Target: Bet v I/Major latex protein domain-containing protein from *Stephania*

Target sequence: MAQLSRQHVLDVENQIKCPANKLFDFIKNNFTMLPQIFPSVLKGEVLEGDGNSLGSVNRWEYVLGVRRAENGANPDEILVVKEKLVEIDEKNMSFTREGIEGDVMKNYKRFDLKAIVIPKGTDDESILKMSIIFEKFNENDPHPYPYLHFFERMATMFGSHLNKPVITQ

Starting binder design, 81 residues: GTVIRYRLPPEEIPPGATEEAEEVRERLRSALRGARIPARVSVRVGDDEIEIEVETDGLEGFDRFFDRAERRLEAIARRRR

Predicted structure:
Amino acid sequence: MAQLSRQHVLDVENQIKCPANKLFDFIKNNFTMLPQIFPSVLKGEVLEGDGNSLGSVNRWEYVLGVRRAENGANPDEILVVKEKLVEIDEKNMSFTREGIEGDVMKNYKRFDLKAIVIPKGTDDESILKMSIIFEKFNENDPHPYPYLHFFERMATMFGSHLNKPVITQ
Amino acid sequence: GTVIRYRLPPEEIPPGATEEAEEVRERLRSALRGARIPARVSVRVGDDEIEIEVETDGLEGFDRFFDRAERRLEAIARRRR
């Protein structure tokens, strides 16, 4: 009998008005721009690699910005995470960033973000799926909903950033 | 809109899990309707996973209902005969 990982997955899908390859290429190559384009990420630092290639390690300072601190987190609290880019699949337009250190690892044994971009019927639309793959320390500990909301807002921001209409005046 | 899914891989699906999961689905759907959050709720009990899925126009305000549903699904998945 094979031993199976007891991982749980909580994910959210958002429709983005952007071609799939453009969306994926932007996120993959410009993830280090988060402090410049996503207000909830306050600072970023590349610790290893270039920040966007396999094996890169990044450190982030961020706020969760949730309405309630249902898992005990204060929405204005500055949190820190160190994460590693452990998987890139360019053909299927996915990548995985593994939490290795920081505040999130105080609440979870495992906390990975997997993003996948899925073409939607037309050339100008995509689905961005943000999946949290996690393991709790105790079965009764809260699920990572503040992070689900955080990643949903991040997905929306990528869409807005890439679809900025030149609407001036 | 937005589709939210929670999946968990029980080691073994207990007897009655499908009926209990359907009750979770119905309670979640009813709670969301009572809160006037338009949503489509489905649940699936397979050989190697239990999944609940919500399609909705937004995440605001729904997460506490979904958390309750997920904890019930976890309880189903942990129970043994």
């Amino acid at each position: 009998m094979a031993q199976l990982s007891r991982q749980h997955v909580l994910d959210v899908e958002n429709q983005i008005k952007c071609p799939a390859n453009k969306l994926f290429d932007f996120i993959k190559n410009n993830f280090t721009m988060l402090p410049q384009i996503f207000p909830s990420v306050l600072k970023g630092e590349v610790l290893e690699g270039d920040g966007n290639s396999l094996g890169s390690v990044n450190r982030w300072e961020y706020v969760l910005g949730v309405r309630r601190a249902e898992n005990g987190a204060n929405p204005d609290e500055i949190l820190v995470v160190k994460e590693k880019l452990v998987e890139i699949d360019e053909k299927n337009m996915s990548f995985t960033r593994e939490g290795i250190e920081g505040d999130v690892m105080k609440n979870y044994k495992r906390f990975d973000l997997k993003a996948i971009v899925i073409p939607k019927g037309t050339d100008d639309e995509s689905i961005l799926k943000m999946s949290i793959i996690f393991e709790k320390f105790n079965e009764n500990d809260p699920h990572p909903y503040p992070y689900l909301h955080f990643f949903e807002r991040m997905a929306t921001m990528f869409g807005s950033h890439l679809n900025k209409p030149v609407i001036t005046q | 809109g937005t589709v939210i899914r929670y999946r968990l891989p029980p080691e073994e699906i207990p007897p009655g899990a499908t009926e209990e999961a359907e009750e979770v689905r119905e309670r979640l759907r009813s709670a969301l309707r009572g809160a006037r959050i338009p949503a489509r709720v489905s649940v699936r009990v397979g050989d190697d996973e239990i999944e609940i899925e919500v399609e909705t126009d937004g995440l605001e305000g729904f997460d506490r209902f979904f958390d309750r549903a997920e904890r019930r699904l976890e309880a189903i998945a942990r129970r043994r005969r």

Everything said here about structure and binding comes from computer prediction; none of it has been measured in a laboratory.

## Step 1: p.Arg5Ile

The starting design is the first working design. Its Arg5, on strand 1, forms a backbone hydrogen bond with the target's Asp11. The side chain makes salt bridges with Asp11 and Glu13, but also lies near the target's Lys129, a like charge. The edit puts isoleucine here.

The variant is predicted to bind worse, so the working design stays. The model gives no reliable placement for Ile5. A likely reason is that its nonpolar side chain can neither pair nor hydrogen-bond with the two acids.

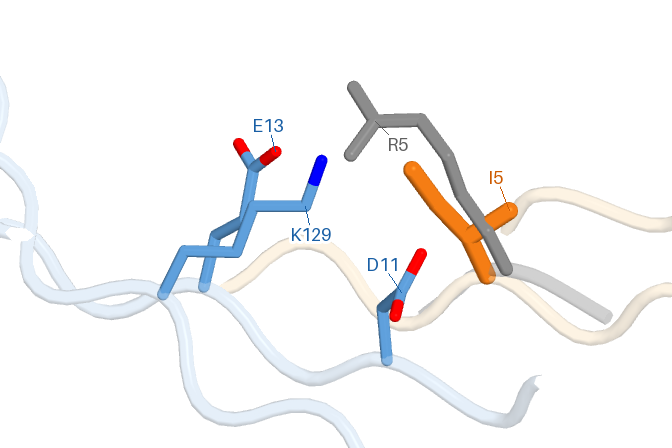
Close-up of p.Arg5Ile, with the old side chain in gray, the new one in orange and the target's Asp11, Glu13 and Lys129 in blue. Here and below, any dashes link polar atoms that lie close in one sampled model; only those that persist from model to model count as bonds in the text.

## Step 2: p.Thr2Val

Thr2, near the start of strand 1, lies lightly against the target's Val12, Glu13 and Asn14. Valine is close to threonine in size but has no hydroxyl.

By the model, this variant is less likely to bind, and it is not carried forward. Val2 has no dependable modelled position. Losing a polar group beside Glu13 and Asn14 may matter, though such light contacts explain little.

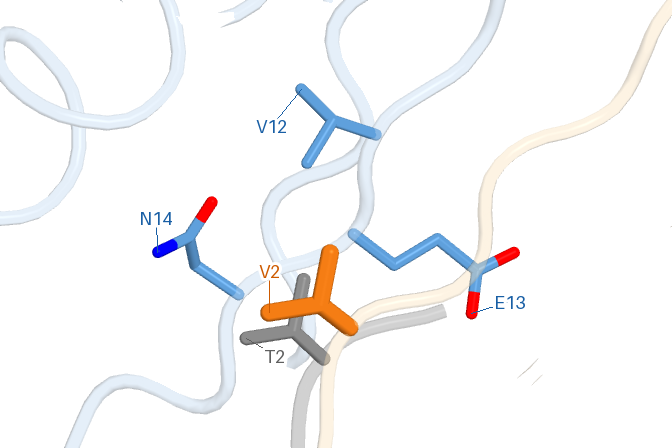
Close-up of p.Thr2Val beside the target's Val12, Glu13 and Asn14.

## Step 3: p.Tyr6Phe

Tyr6, on strand 1, hydrogen-bonds to the target's His8 and His143 and packs against His8, Leu10, Phe134 and His143. Phenylalanine keeps the ring and drops the hydroxyl.

Predicted binding is weaker, and the working design is unchanged. The pose of Phe6 is too uncertain to read contacts from. Phenylalanine's side chain cannot hydrogen-bond to the histidines, which probably accounts for some of the loss.

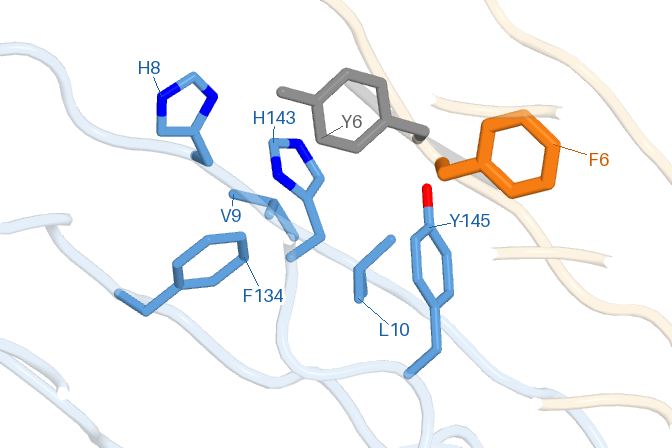
Close-up of p.Tyr6Phe among the target's His8, Leu10, Phe134 and His143.

## Step 4: p.Arg5Ala/p.Asp63Leu

Arg5 has the contacts described in Step 1. Asp63, on helix 2, packs on the target's Tyr145 and hydrogen-bonds to His149, with the target's Glu70 nearby as a like charge. Both positions become nonpolar.

The pair is predicted to bind much worse, and the working design stays. Neither new residue is placed with confidence. Both edits remove polar side chains that had polar partners, a plausible cause, but the step cannot divide the loss between them.

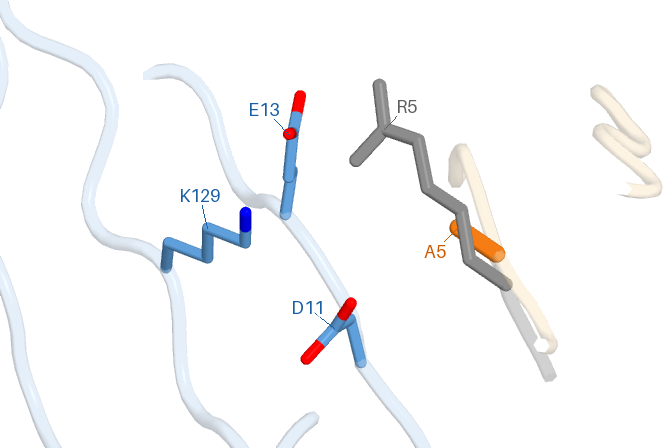
Close-up of p.Arg5Ala near the target's Asp11, Glu13 and Lys129.

## Step 5: p.Arg5Asn/p.Tyr6Leu/p.Arg78Lys

Here the neighbors Arg5 and Tyr6 change together with Arg78, a helix 2 residue that packs on the target's Glu139 and forms a salt bridge with it. Asparagine is polar but uncharged, leucine is nonpolar, and lysine keeps the positive charge.

The triple variant is less likely to bind, by the model, and is dropped. Its interface cannot be read reliably. Leucine cannot replace tyrosine's hydrogen bonds, which may contribute, but the three effects remain tangled.

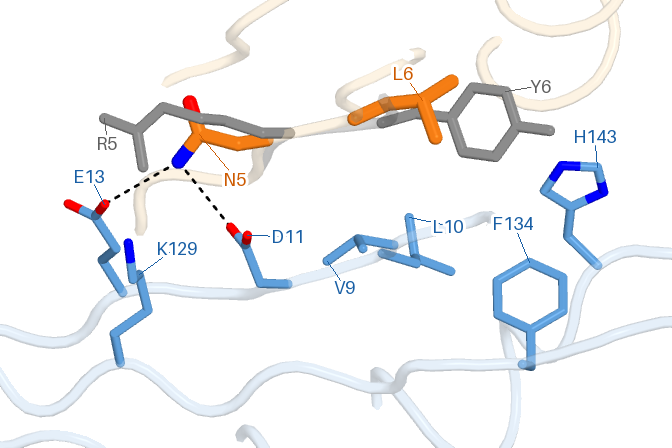
Close-up of p.Arg5Asn/p.Tyr6Leu, with the target's Asp11, Glu13, His8-side neighbors Val9 and Leu10, and His143 among the residues drawn.

## Step 6: p.Glu60Trp

Glu60 sits in the loop before helix 2, where it packs on the target's Arg67 and forms a salt bridge with it. Tryptophan is large, aromatic and uncharged.

This edit is predicted to bind worse, and the working design is kept. No trustworthy contacts are available for Trp60. It cannot form the salt bridge with Arg67, and its bulk may also fit poorly.

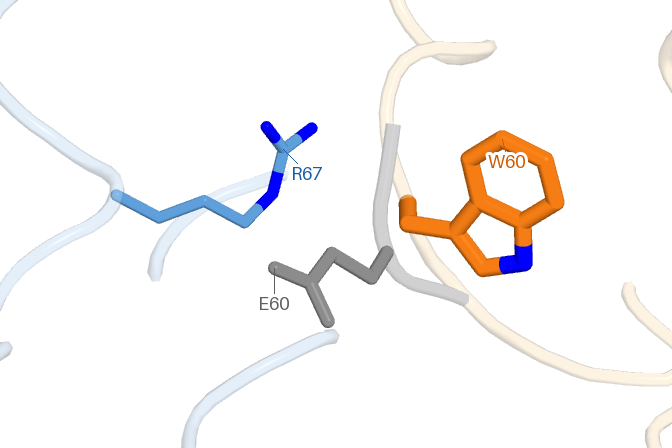
Close-up of p.Glu60Trp beside the target's Arg67.

## Step 7: p.Ile4Leu/p.Arg64Gly

Ile4, on strand 1, lightly touches the target's Leu10, Asp11, Val12 and Leu148. Arg64, on helix 2, has no steady contact with the target. Leucine is a near match for isoleucine; glycine has no side chain at all.

Predicted binding is far weaker, so neither edit is kept. The model does not settle on a pose. Glycine tends to loosen helices, which could be behind the drop, but the contacts themselves do not explain it.

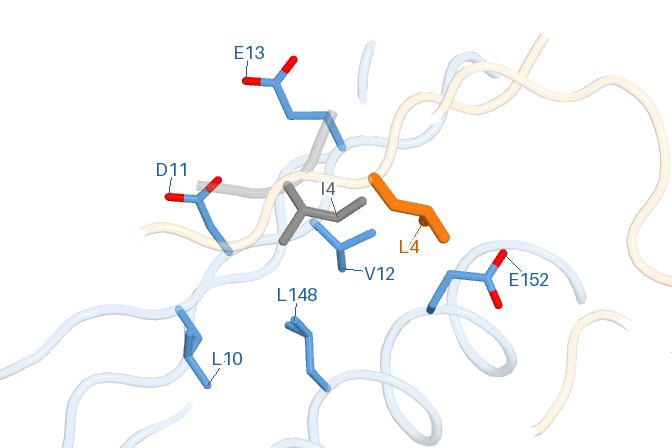
Close-up of p.Ile4Leu near the target's Leu10, Val12 and Leu148.

## Step 8: p.Arg7Ile/p.Arg71Lys/p.Arg78Gln

Arg7, on strand 1, has a backbone hydrogen bond with the target's Val9, packs on it, and forms a salt bridge with Asp11, with Lys129 close by. On helix 2, the side chain of Arg71 hydrogen-bonds to the backbone of Asp141 near Lys136, and Arg78 pairs with Glu139.

Together these edits make the design much less likely to bind, by the model; the working design stays. None of the new side chains has a confident position. Isoleucine cannot pair with Asp11, a possible part of the cost, but no single edit can be blamed.

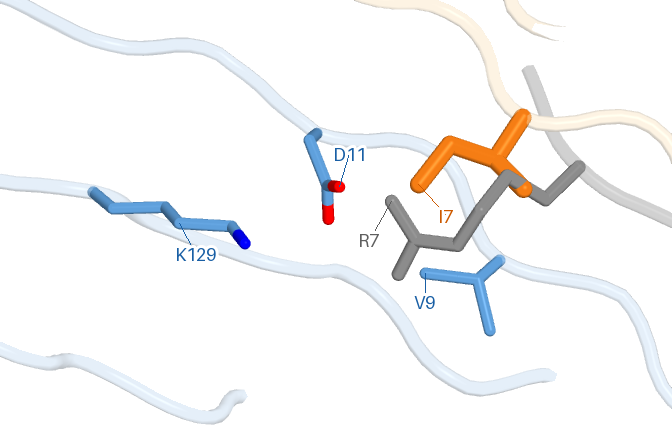
Close-up of p.Arg7Ile near the target's Val9, Asp11 and Lys129.

## Step 9: p.Pro9Met/p.Arg64Phe/p.Glu74Arg

Pro9, at the end of strand 1, packs on the target's Gln7. Arg64 has no steady contact. Glu74, on helix 2, packs on His8 and His143, hydrogen-bonds to His143 and forms a salt bridge with Lys136. Its replacement reverses the charge.

Predicted binding is about level, and the working design is not replaced. Met9 lightly touches the target's Leu4, while Phe64 still makes no steady contact. Arg74 now pairs with Glu139 but sits near Lys136. Exchanging one salt bridge for another may help explain the balance. Elsewhere, Ile4 gains packing on Leu148, while Glu60 loses its packing on Arg67 and the binder's Glu70 loses its contacts with Tyr145.

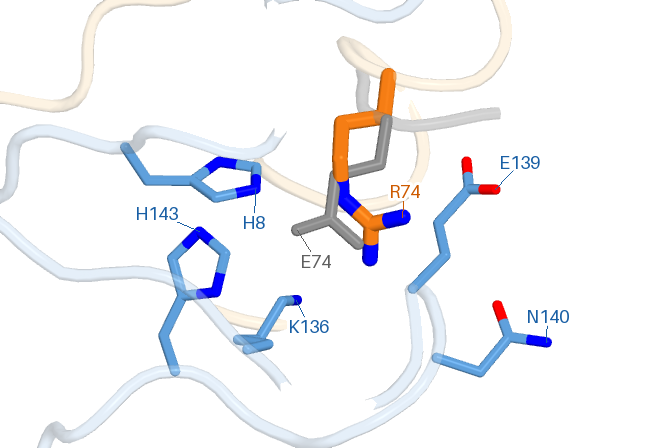
Close-up of p.Glu74Arg near the target's His8, Lys136, Glu139 and His143.

## Step 10: p.Asp67Lys

Asp67, on helix 2, hydrogen-bonds to the target's His143 and packs on Tyr145. Lysine is longer and carries the opposite charge.

The variant is predicted to bind worse and goes no further. Lys67 lacks a dependable pose. The changed charge and greater length probably disrupt the fit beside His143 and Tyr145.

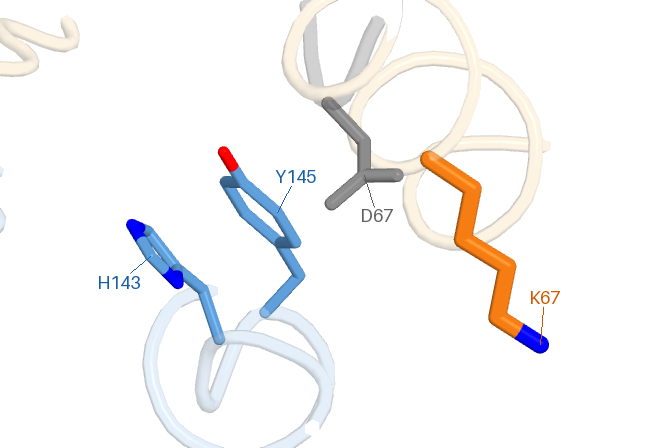
Close-up of p.Asp67Lys beside the target's His143 and Tyr145.

## Step 11: p.Arg5Ser

This edit returns to Arg5, with its backbone bond to Asp11, its salt bridges to Asp11 and Glu13, and its like-charged neighbor Lys129. Serine is small, uncharged and polar.

Predicted binding is stronger, and this variant becomes the working design. Ser5 keeps the backbone bond and adds a side-chain hydrogen bond to Asp11. The salt bridges are gone, but so is the positive charge near Lys129, which may favor the exchange. Glu60 no longer packs on Arg67.

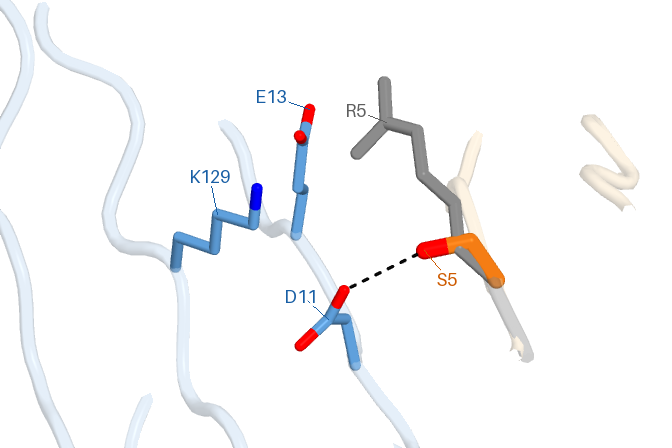
Close-up of p.Arg5Ser near the target's Asp11, Glu13 and Lys129.

## Step 12: p.Ile4Lys

In the new working design, Ile4 packs on the target's Val12. Lysine brings a long, charged side chain to this position.

The edit is predicted to bind far worse, and the working design remains as it was. Lys4 cannot be placed confidently. A charge is a poor match for nonpolar Val12, the likeliest explanation.

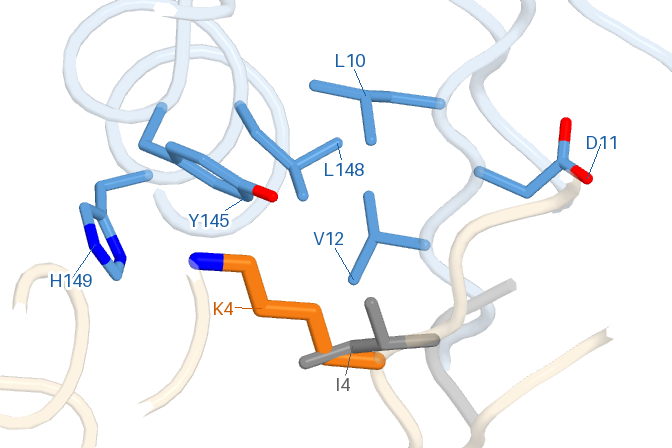
Close-up of p.Ile4Lys near the target's Val12, Leu10 and Leu148.

## Step 13: p.Val3Gly/p.Asp63Ser

Val3, on strand 1, forms a backbone hydrogen bond with the target's Glu13 and packs on it. Asp63 packs on Tyr145 and His149 and hydrogen-bonds to His149. Both replacements are smaller.

By the model, the double variant is much less likely to bind, and it is set aside. Its contacts are unresolved. Glycine has no side chain with which to pack on Glu13, and serine lacks aspartate's charge; either could contribute.

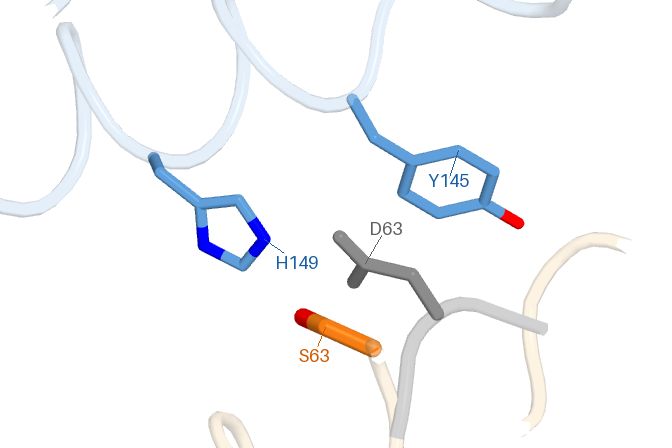
Close-up of p.Asp63Ser, laid onto the earlier design's pose, with the target's Tyr145 and His149.

## Step 14: p.Gly1Met/p.Pro9Ile/p.Arg78Ala

Gly1 has no steady contact, Pro9 packs on the target's Gln7, and Arg78 forms a salt bridge with Glu139. The last edit gives up that charge.

The triple variant is predicted to bind better and becomes the working design. Ile9 keeps its packing on Gln7 and gains a backbone hydrogen bond with it, a bond that proline's ring tends to hinder. This may help, though the edits were not separated. Met1 makes no steady contact, and Ala78 only grazes the target's Arg6. Leu8 now packs on Arg6, while Glu53 comes near the like-charged Glu13. Leu59 loses packing on Glu152, Asp67 loses packing on Tyr145, and Glu74 loses a hydrogen bond to His8.

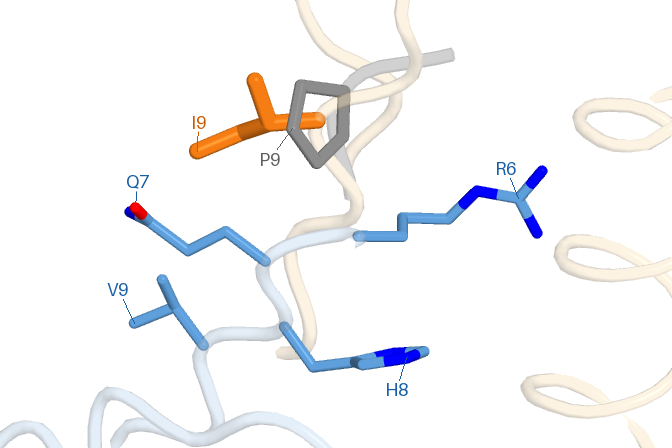
Close-up of p.Pro9Ile near the target's Arg6, Gln7, His8 and Val9.

## Step 15: p.Leu59Met/p.Glu70Asp

Leu59, in the loop before helix 2, lightly touches the target's His149. The binder's Glu70, on helix 2, hydrogen-bonds to and packs on both His143 and Tyr145. Aspartate keeps the charge on a shorter side chain.

Predicted binding hardly moves, and the working design stays. Met59 packs on Leu148, His149 and Glu152. Asp70 keeps its packing on His143 and its hydrogen bond to Tyr145, but loses the other two contacts. Gains at one position may offset losses at the other. Ile4 also loses packing on Leu148, and Phe66 on Leu10.

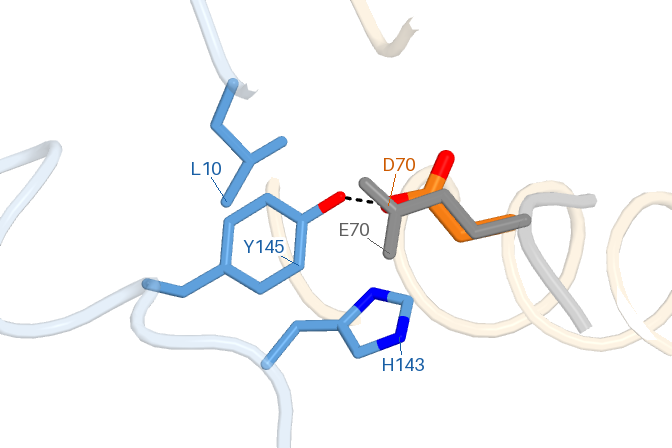
Close-up of p.Glu70Asp near the target's Leu10, His143 and Tyr145.

## Step 16: p.Glu53Arg/p.Glu70Val

Glu53, on strand 3, lies near the target's Glu13, a like charge. Glu70 has the contacts with His143 and Tyr145 given in Step 15. One edit reverses a charge; the other removes one.

This pair is more likely to bind, by the model, and becomes the working design. Arg53 forms a salt bridge with Glu13, replacing repulsion with attraction, a likely benefit. Val70 keeps only its packing on His143, so its own effect is unclear. Asp67 regains its hydrogen bond to His143, and Leu59 packs on His149. Tyr6 loses packing on His143, and Phe66 on Leu10.

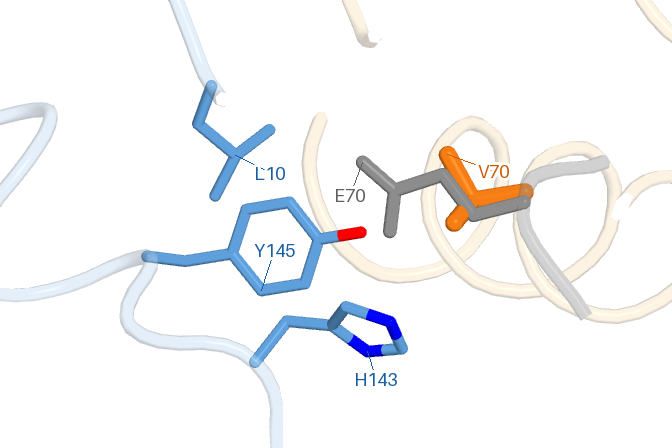
Close-up of p.Glu70Val near the target's Leu10, His143 and Tyr145.

## Step 17: p.Tyr6Gln

In this working design, Tyr6 hydrogen-bonds to the target's His8 and packs on His8 and Leu10. Glutamine is polar but has no ring.

Predicted binding is essentially unchanged, so the working design is retained. Gln6 hydrogen-bonds to His8 and His143 and packs on Leu10. Its polar contacts may make up for the lost ring. Asp67 loses its hydrogen bond to His143, and Arg71 its packing there.

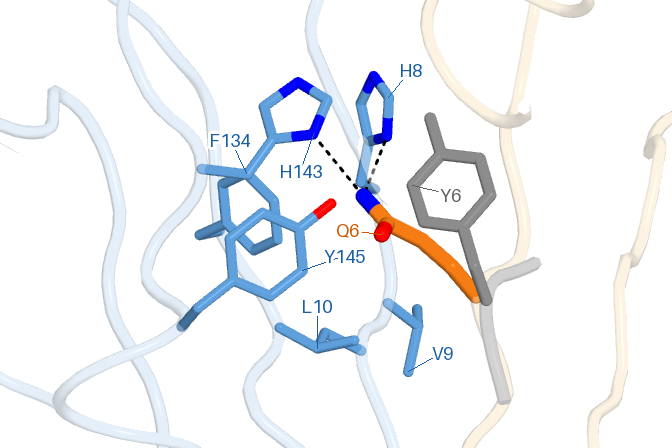
Close-up of p.Tyr6Gln near the target's His8, Leu10 and His143.

## Best design

The best design overall is the one from Step 16. It is predicted to bind far better than the starting design, with a confidently modelled interface.

Final binder sequence: MTVISYRLIPEEIPPGATEEAEEVRERLRSALRGARIPARVSVRVGDDEIEIRVETDGLEGFDRFFDRAVRRLEAIAARRR

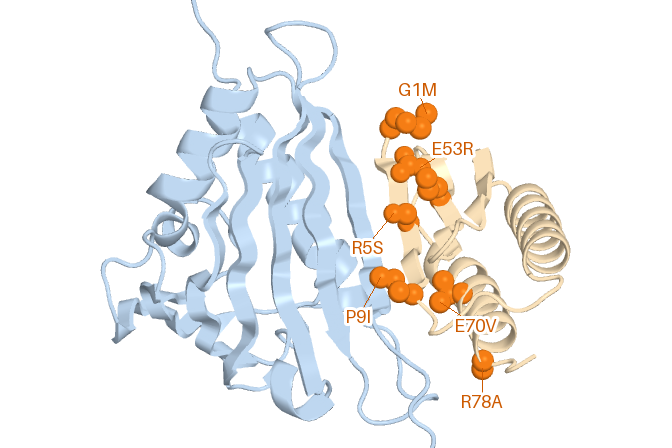
The whole final complex, with the target in pale blue, the binder in pale orange and the side chains that differ from the start as orange spheres.

## What this target wants from a binder

The predictions favor a binder strand laid along the target's Gln7 to Glu13, with backbone hydrogen bonds from positions 3, 5, 7 and 9. Position 5 favors small, polar serine; isoleucine alone is predicted to be worse. Position 4 favors isoleucine against Val12 and Leu148, and lysine should be avoided. Position 6 needs a side chain that can hydrogen-bond to His8: tyrosine and glutamine score alike, while phenylalanine does worse. Threonine is preferred to valine at position 2.

Arg7 pairs with Asp11 and is best kept, although its replacement was tested only alongside others. Isoleucine at position 9 and arginine at position 53, opposite Glu13, both look favorable, but each arrived with other edits.

On helix 2, aspartate suits position 67, beside His143 and Tyr145, and lysine does not. Asp63 also looks worth keeping beside His149, though both of its replacements came in pairs. Position 70 tolerates change: aspartate and valine each appear in variants that hold or improve predicted binding. The salt bridge from Arg78 to Glu139 seems dispensable, since the best design has alanine there. In the loop before the helix, leucine or methionine appears to serve at position 59. Tryptophan at position 60 is best avoided, even though the final design no longer relies on Glu60 touching Arg67.

In general, avoid placing charges against the nonpolar patch, like charges near Glu13, and nonpolar side chains where Asp11 or the histidines could have a polar partner.